Biochemist: Which surface of this PilZ domain-containing protein from Thiotrichaceae does the antibody Fv cover?

Target: MDDTQQAQHKHSRGDGNPASLSMAIAEKSALHASYMPFIKDGALFVPTTERFGLHDEVVLHLRLVEDGKKLLIPGRVVWISPGIGQRGTSPGVGLQFTGEHRFRVKQFIEEMLGELLKQPTANPAY

Starting Fv: VH: QVQLVQSGAEVKKPGASVKVSCKASGYTFTKHQIHWVRQAPGQGLEWMGRIYPESGDTKYAPRLQDRVTMTRDTSTSTVYMELSSLRSEDTAVYYCARFGLLGDDDYWGQGTTVTVSS VL: DVVMTQSPLSLPVTLGQPASISCKSSQSLPELLGDIFLHWFQQRPGQSPRRLIYKISNRDSGVPDRFSGSGSGTDFTLKISRVEAEDVGVYYCMQDTQYPWTFGQGTRLEIK

A model of the two together, with the target as the first chain:
């Protein structure tokens, strides 16, 4: 049931360039499942098999399929899920929103989710 | 119903400071940024800065950043804007406001008149 | 800082006629979250400002459909298809894609 979310690691070569990940979200319920409101400034869980360290800086290339929007979201790794075998959850990382507009990113996601924010997610990656 | 209620008018001398309050109600105070916008008599609107109440994080207009301080008290759902080293050109109506991004309406305080004169 | 320039600054209009207000930015507004964050505000005499249009063309709740917004690049327009007496006031464009947020100088709309 989590197959609508895929992440691809895109690693820029050169000093000072943060790593990148890609993720497609097909519908609002998938966004809700990925959103981590309990993380300071908000975060998204991004499925990936690429290995990251805590505090790694990553730019998320987020595609909202239903809206046809592509967003660049600066983030930092603050969570690394356990590997294969954990209750059927996919490997991945939690990216805390960073950058100048992080509160606008948080507001954008929460307005998109609306009333769904009051409901617990059915698929906590943790 | 969302409301932003500001403190009353102030008369100050040049060189003094003023602190204007903005009490929020009708929504979760910590989930929305509060902005301050001022308007000199007969003039347009000037954005002064914003505060994010959950963390207290602030961003100020560069023209004012040496003189403006924004704070909040989450226990009373109130934000404050303090402007120091007042000049006569700081005479204005000061508004607090909350803005939505995707169709949530904006909400404005009633305005607080600050008059700076010798 | 992005400078927002409005024209005209004074706009007398005959009741029932259309009105058009121009807003030009000193540079192209970059997308933020996939959109251009250019907004229009109305301030009626003696009142706080109120947003009418957000993200170029979306009307806020309770805004009559005689108000419309358009534009791209550096050129943006607010139109009122038929001006009514309650439309008297000052209209501001504003960008909030980049800090600091900046308003245009305002356009005073009056009934002739």
């Amino acid at each position: 049931m989590d197959d609508t979310q895929q992440a691809q690691h895109k690693h820029s070569r050169g000093d000072g360039n943060p790593a990148s990940l890609s993720m497609a979200i097909a519908e609002k319920s998938a966004l809700h499942a990925s959103y981590m409101p309990f993380i300071k400034d908000g975060a998204l869980f991004v499925p990936t098999t690429e290995r990251f360290g805590l505090h790694d800086e990553v730019v998320l290339h987020l595609r909202l399929v239903e809206d046809g929007k592509k967003l660049l979201i600066p983030g930092r790794v603050v969570w690394i899920s356990p590997g294969i075998g954990q209750r059927g959850t996919s490997p991945g990382v939690g990216l805390q929103f960073t950058g100048e507009h992080r509160f606008r990113v948080k507001q954008f996601i929460e307005e998109m989710l609306g009333e769904l924010l009051k409901q617990p997610t059915a698929n906590p990656a943790y | 119903q969302v409301q932003l209620v500001q403190s009353g008018a102030e008369v100050k001398k040049p060189g003094a400071s003023v602190k204007v309050s903005c009490k929020a109600s009708g929504y979760t105070f910590t989930k929305h940024q509060i902005h301050w916008v001022r308007q000199a008599p007969g003039q347009g609107l000037e954005w002064m800065g914003r505060i994010y109440p959950e963390s207290g994080d602030t961003k100020y207009a560069p023209r004012l950043q040496d003189r403006v301080t924004m704070t909040r008290d989450t226990s009373t759902s109130t934000v404050y804007m303090e402007l120091s080293s007042l000049r006569s050109e700081d005479t204005a109506v000061y508004y607090c406001a909350r803005f939505g991004l995707l169709g949530d309406d904006d909400y404005w305080g009633q305005g607080t008149t600050v008059t700076v004169s010798s | 800082d992005v400078v927002m320039t409005q024209s005209p600054l004074s706009l007398p209009v005959t009741l029932g006629q259309p009105a058009s207000i121009s807003c030009k930015s000193s540079q192209s507004l970059p997308e933020l979250l996939g959109d251009i964050f250019l907004h229009w505000f109305q301030q009626r005499p003696g009142q706080s400002p109120r947003r009418l249009i957000y993200k170029i063309s979306n009307r806020d709740s309770g805004v009559p459909d005689r108000f419309s917004g358009s534009g791209s690049g550096t050129d943006f327009t607010l139109k009122i298809s038929r001006v009514e007496a309650e439309d008297v006031g000052v209209y501001y464009c504003m960008q909030d894609t980049q800090y600091p947020w900046t308003f245009g100088q305002g356009t005073r709309l009056e009934i002739k």

Structural biologist: Mainly a helix, the loop before it and a neighboring strand, where hydrophobic side chains lie among charged ones. All structures and binding effects here are computed, and experiments might show something different. HC and LC mark the binder's heavy and light chains, each numbered sequentially; residues without a prefix belong to the target.

Biochemist: What does the first trial, HC G100->S + LC L33->F, do?

Structural biologist: The glycine in CDR-H3 grazes Q107 and E111, while the leucine in CDR-L1 rests against R104, V105 and F108. The pair is predicted to boost binding and becomes the reference, the design that later substitutions build on and are compared with. Serine adds no contacts, but phenylalanine also reaches L71. Broader hydrophobic coverage may outweigh losses at F103 and K106, though neither substitution is isolated.

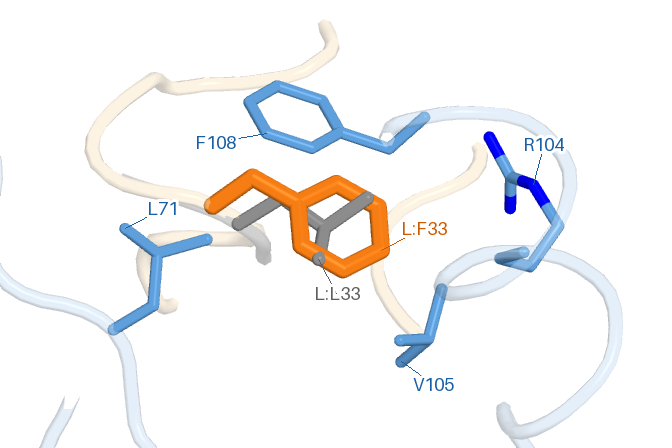
LC L33->F, with the old side chain gray, the new one orange, and target L71, R104, V105 and F108 blue. In every panel, a dashed line is a polar contact in that particular model; the description keeps to bonds found in a majority of the models.

Biochemist: And HC K31->R + HC Q33->E, in CDR-H1?

Structural biologist: The lysine just reaches E110, and the glutamine skims F103, R104 and Q107. Predicted affinity is essentially unchanged, so the reference stays. Arginine forms a salt bridge with E110 and glutamate keeps the light contacts, so an added ion pair need not bring a net gain.

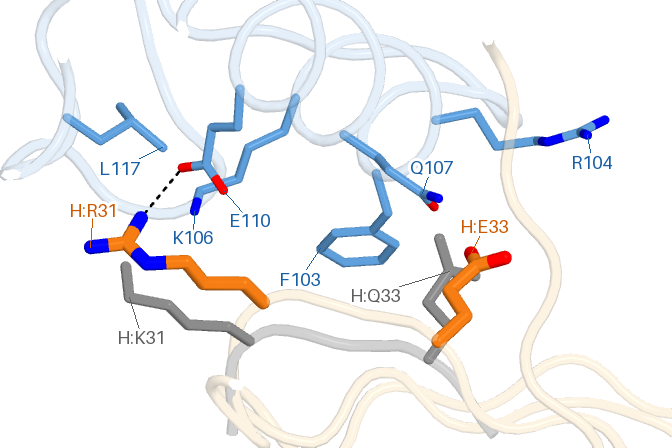
HC K31->R + HC Q33->E near F103, R104, Q107 and E110.

Biochemist: What about HC S100->K + LC T97->Y?

Structural biologist: The serine brushes Q107 and E111, and the CDR-L3 threonine brushes H101. This comes out far behind in the prediction. Lysine lies against E111 and tyrosine hydrogen-bonds to H101, but HC D57 loses R102 and F103, and HC F99 loses its backbone hydrogen bond to Q107. The larger side chains may shift the fit.

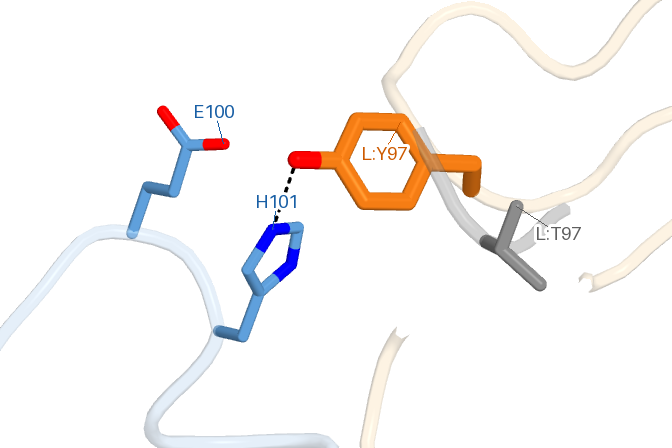
LC T97->Y beside E100 and H101.

Biochemist: How does HC Y52->F + LC F37->D fare?

Structural biologist: The CDR-H2 tyrosine leans on F103 and K106; the CDR-L1 phenylalanine grazes R104. Predicted affinity is much lower. No reliable bound arrangement emerges, so contacts cannot explain the result.

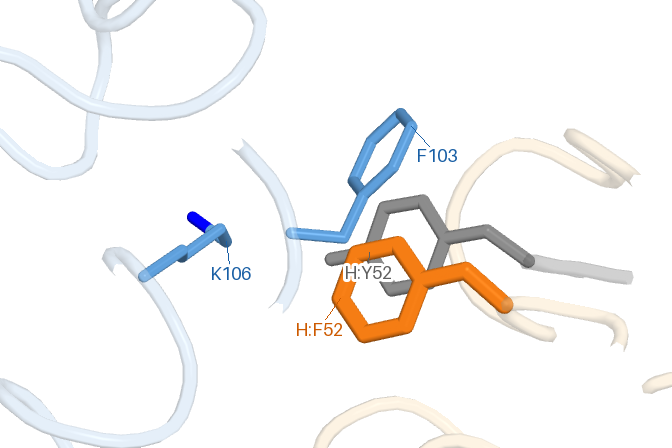
HC Y52->F with F103 and K106.

Biochemist: Take HC Q33->E + LC L32->F + LC F33->L + LC F37->Y.

Structural biologist: Beforehand, HC Q33 skims F103, R104 and Q107, and LC L32 meets H101. LC F33 covers L71, R104, V105 and F108, and LC F37 grazes R104. The set comes out ahead in the prediction and becomes the reference. HC E33 and HC R50 now sit against F103, LC F32 spans H101 and R104, the restored leucine holds L71, V105 and F108, and the tyrosine brushes R104 and F108. Closer packing along the helix plausibly helps, but no single substitution can claim the credit.

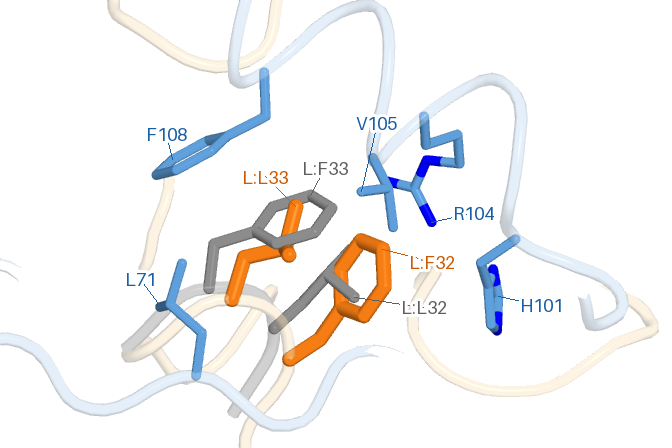
LC F33->L + LC L32->F against L71, H101, R104, V105 and F108.

Biochemist: What happens with HC R50->I + HC Y52->E + HC S100->T + HC L102->Y?

Structural biologist: The arginine and tyrosine contact F103, the latter also hydrogen-bonding to K106, and the serine skims Q107 and E111. The CDR-H3 leucine covers F108, E111 and M112, with a backbone hydrogen bond to E111. These substitutions are predicted to diminish binding greatly. The CDR-H3 contacts persist, but isoleucine leaves F103 and glutamate lacks the bond to K106, suggesting that the cost lies in CDR-H2.

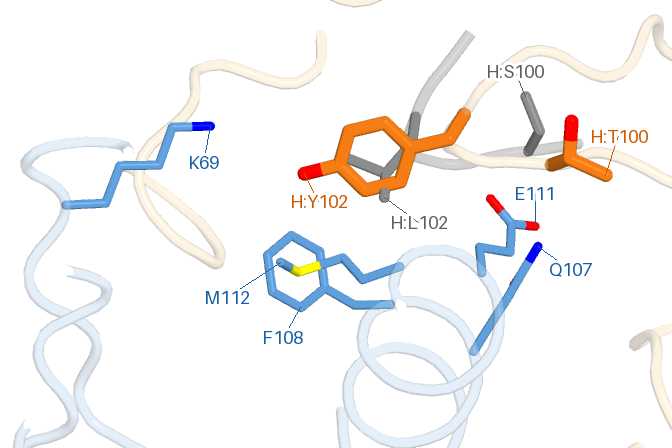
HC L102->Y + HC S100->T near Q107, F108, E111 and M112.

Biochemist: And HC K31->R + HC H32->Y + HC L102->P + LC W101->L?

Structural biologist: The lysine sits near the like-charged K106, the histidine grazes Q107, the leucine covers F108, E111 and M112, and the CDR-L3 tryptophan rests on R104. Predicted affinity is lower. Arginine pairs with E110 and tyrosine engages Q107 and E111, but proline makes no lasting contact and LC L101 hardly reaches R104. The lost packing probably outweighs the new CDR-H1 contacts.

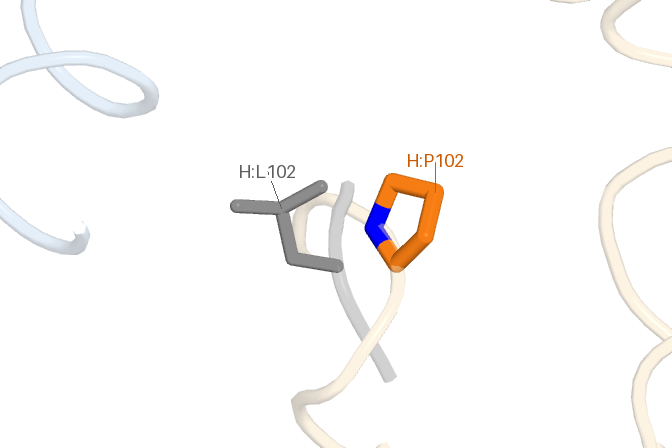
HC L102->P, with the old binder laid onto the new pose and no target residue close enough to draw.

Biochemist: What does HC L101->P + LC L33->F give?

Structural biologist: HC L101, in CDR-H3, nestles among R104, Q107 and F108, its backbone hydrogen-bonded to E111. LC L33 covers L71, V105 and F108. The pair falls far behind in the prediction. Phenylalanine keeps those three partners, whereas proline loses R104, F108 and the hydrogen bond. Having no backbone NH to donate, proline is the likelier cause, especially as the phenylalanine belongs to an earlier reference.

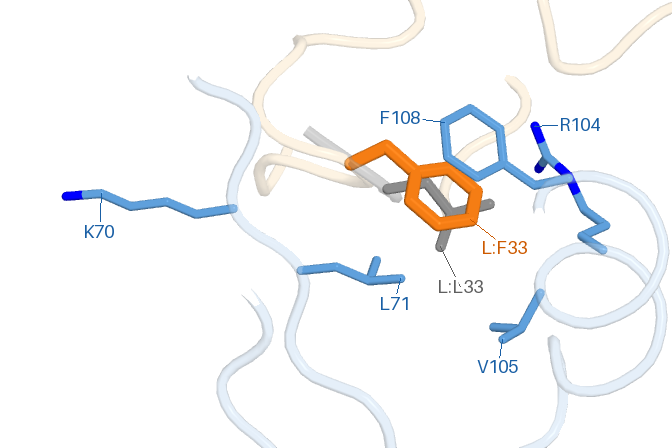
LC L33->F beside L71, V105 and F108.

Biochemist: How about HC F99->E + HC S100->L + HC L101->V + LC E31->Q?

Structural biologist: This CDR-H3 stretch makes backbone hydrogen bonds to Q107 and E111 and sets its leucine against R104, Q107 and F108. LC E31, in CDR-L1, grazes K70. Predicted affinity is far lower. HC E99 gains a salt bridge with R104, but the new leucine and valine only brush Q107, the glutamine has no stable partner, and HC L102 loses M112 and its bond to E111. The loop seems to sit less snugly on the helix.

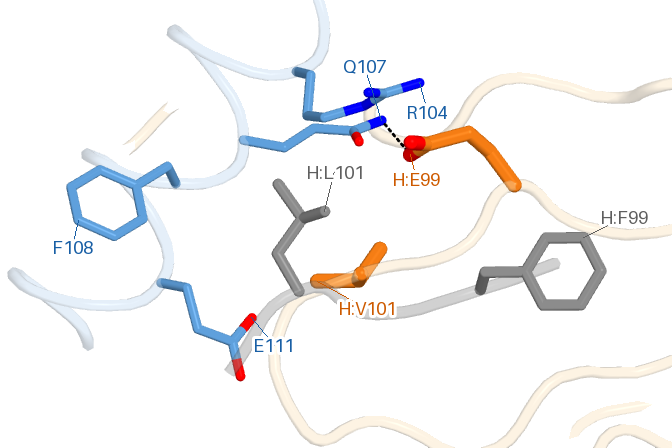
HC L101->V + HC F99->E with R104, Q107, F108 and E111.

Biochemist: And HC F99->H + LC D96->G?

Structural biologist: The phenylalanine's backbone bonds to Q107, and the CDR-L3 aspartate holds R104 through both a backbone hydrogen bond and a salt bridge. The pair is predicted to diminish binding. Both backbone bonds survive, but the salt bridge goes, and HC E33 and HC R50 slip off F103. These losses may act together; their shares are unclear.

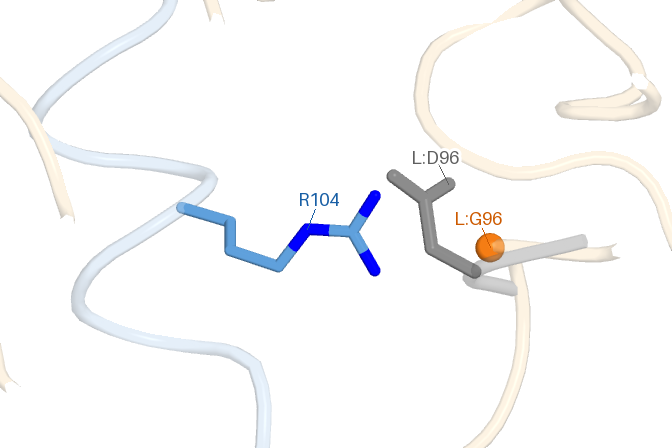
LC D96->G next to R104.

Biochemist: What follows from HC L102->F + LC L32's replacement changing again, as LC F32->E?

Structural biologist: The leucine covers F108, E111 and M112, and LC F32 spans H101 and R104. The variant comes out far behind in the prediction. The new phenylalanine retains only F108 and the glutamate only H101, while CDR-H3 loses backbone bonds to Q107 and E111. Reduced packing at both sites is a plausible reason.

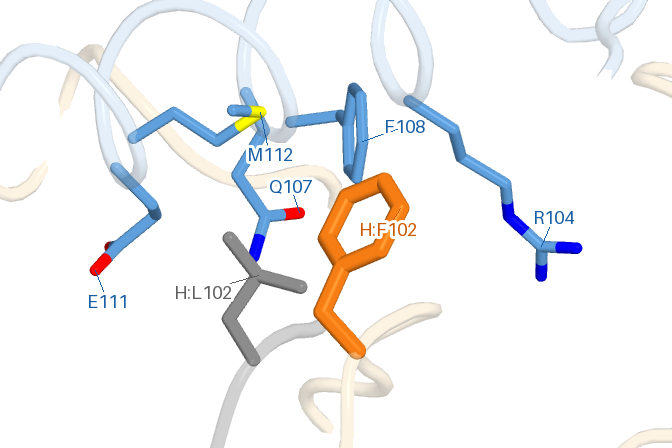
HC L102->F near F108, E111 and M112.

Biochemist: Consider HC R50->W + LC Y99->K.

Structural biologist: The arginine lies against F103, and the CDR-L3 tyrosine against E100 and H101. Predicted affinity is much lower, and the modelled complex is too uncertain to show why.

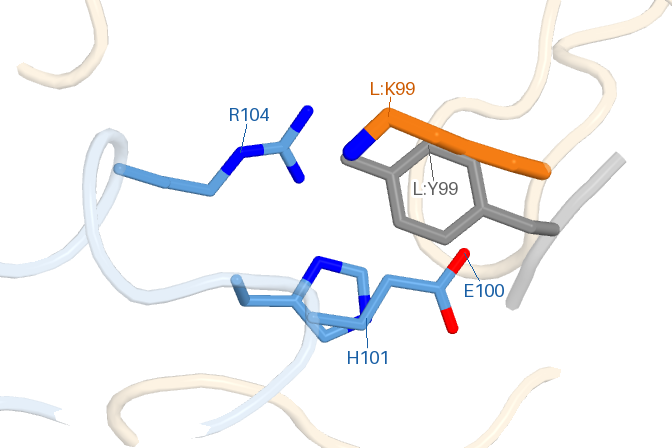
LC Y99->K with E100, H101 and R104.

Biochemist: What about HC E33->Q + HC L101->N + LC K55->W + LC D96->E?

Structural biologist: The glutamate contacts F103, and the leucine R104, Q107, F108 and E111. The CDR-L2 lysine is near the like-charged K69, and the aspartate pairs with R104. Together the substitutions are predicted to diminish binding sharply. Tryptophan removes the like-charge pairing, and glutamine and asparagine make hydrogen bonds to the helix. However, asparagine packs only against F108, contacts with F103 thin, and the R104 salt bridge disappears. The new polar bonds apparently cannot compensate.

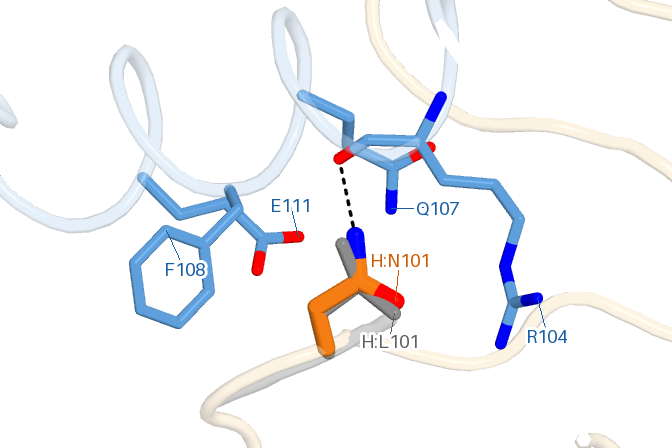
HC L101->N among R104, Q107, F108 and E111.

Biochemist: How does HC K31->R + HC H32->Y fare?

Structural biologist: The lysine is still close to K106, and the histidine only skims Q107. Predicted affinity is higher, making this the reference. Arginine forms a salt bridge with E110, and tyrosine settles against Q107. Trading repulsion for attraction while adding packing probably helps, though the arginine brings no net gain in its earlier pairing with HC Q33->E.

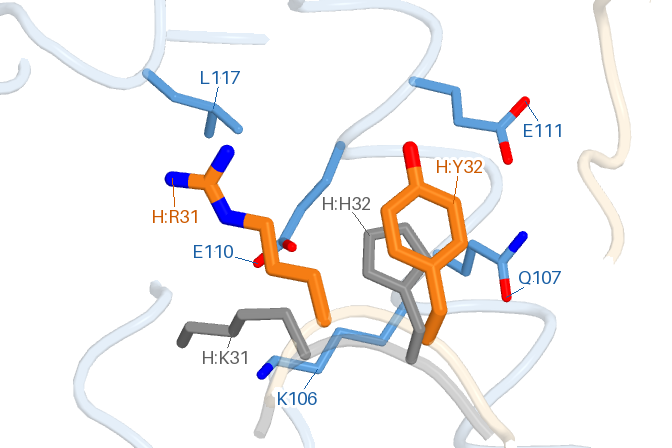
HC K31->R + HC H32->Y near K106, Q107, E110 and E111.

Biochemist: And HC L102->V + LC D96->G?

Structural biologist: The leucine covers F108, E111 and M112, and the aspartate pairs with R104. Predicted binding stays about level, so the reference stands. Valine keeps all three partners but loses the backbone bond to E111, and glycine gives up the salt bridge. New CDR-H1 contacts with Q107, E111 and L117 may offset this, so neither lost interaction looks indispensable.

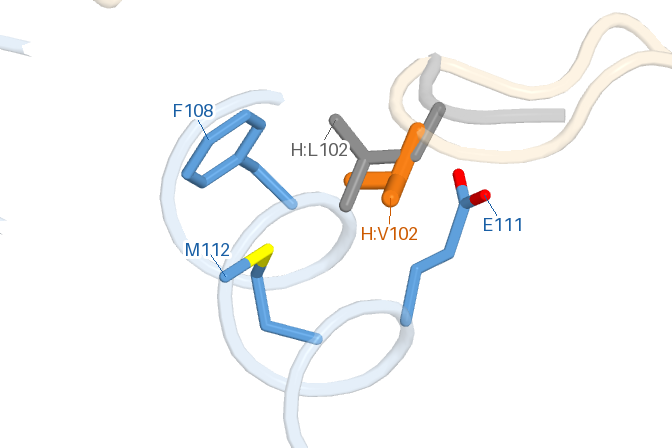
HC L102->V against F108, E111 and M112.

Biochemist: Which design is best overall?

Structural biologist: The one carrying HC K31->R + HC H32->Y + HC Q33->E + HC G100->S + LC L32->F + LC F37->Y. Its predicted affinity is far higher than the starting design's, and its interface is modelled with confidence.

Final Fv: VH: QVQLVQSGAEVKKPGASVKVSCKASGYTFTRYEIHWVRQAPGQGLEWMGRIYPESGDTKYAPRLQDRVTMTRDTSTSTVYMELSSLRSEDTAVYYCARFSLLGDDDYWGQGTTVTVSS VL: DVVMTQSPLSLPVTLGQPASISCKSSQSLPEFLGDIYLHWFQQRPGQSPRRLIYKISNRDSGVPDRFSGSGSGTDFTLKISRVEAEDVGVYYCMQDTQYPWTFGQGTRLEIK

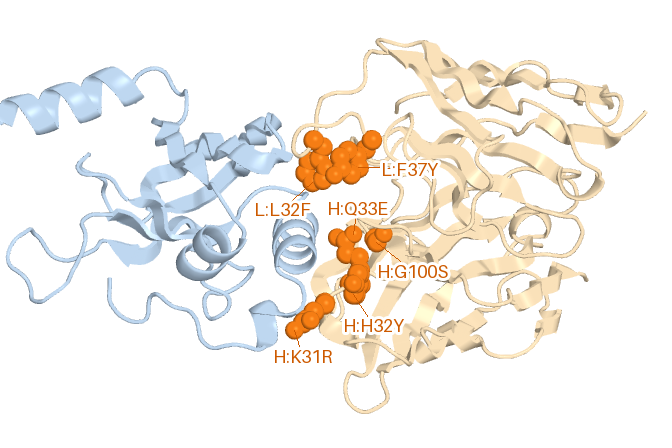
The whole final complex, with the target pale blue, the binder pale orange and side chains that differ from the start as orange spheres.

Biochemist: So what does this target want from a binder?

Structural biologist: The predictions favor aliphatic side chains around F108: leucine at HC 101, leucine or perhaps valine at HC 102, and leucine at LC 33, where phenylalanine also fits. They favor aromatics at LC 32 and LC 99 beside H101 and at HC 32 beside Q107, with HC R50 and HC Y52 against F103. Around these, charges are complementary: HC R31 meets E110, HC E54 meets K106, HC D57 meets R102, and LC D96 meets R104, although that pairing can be spared in one setting.

Because the substitutions come in groups, the warnings are tentative. The predictions argue against proline at HC 101 or 102, aromatics at HC 102, large side chains at HC 100, and replacing interface aromatics with charged residues.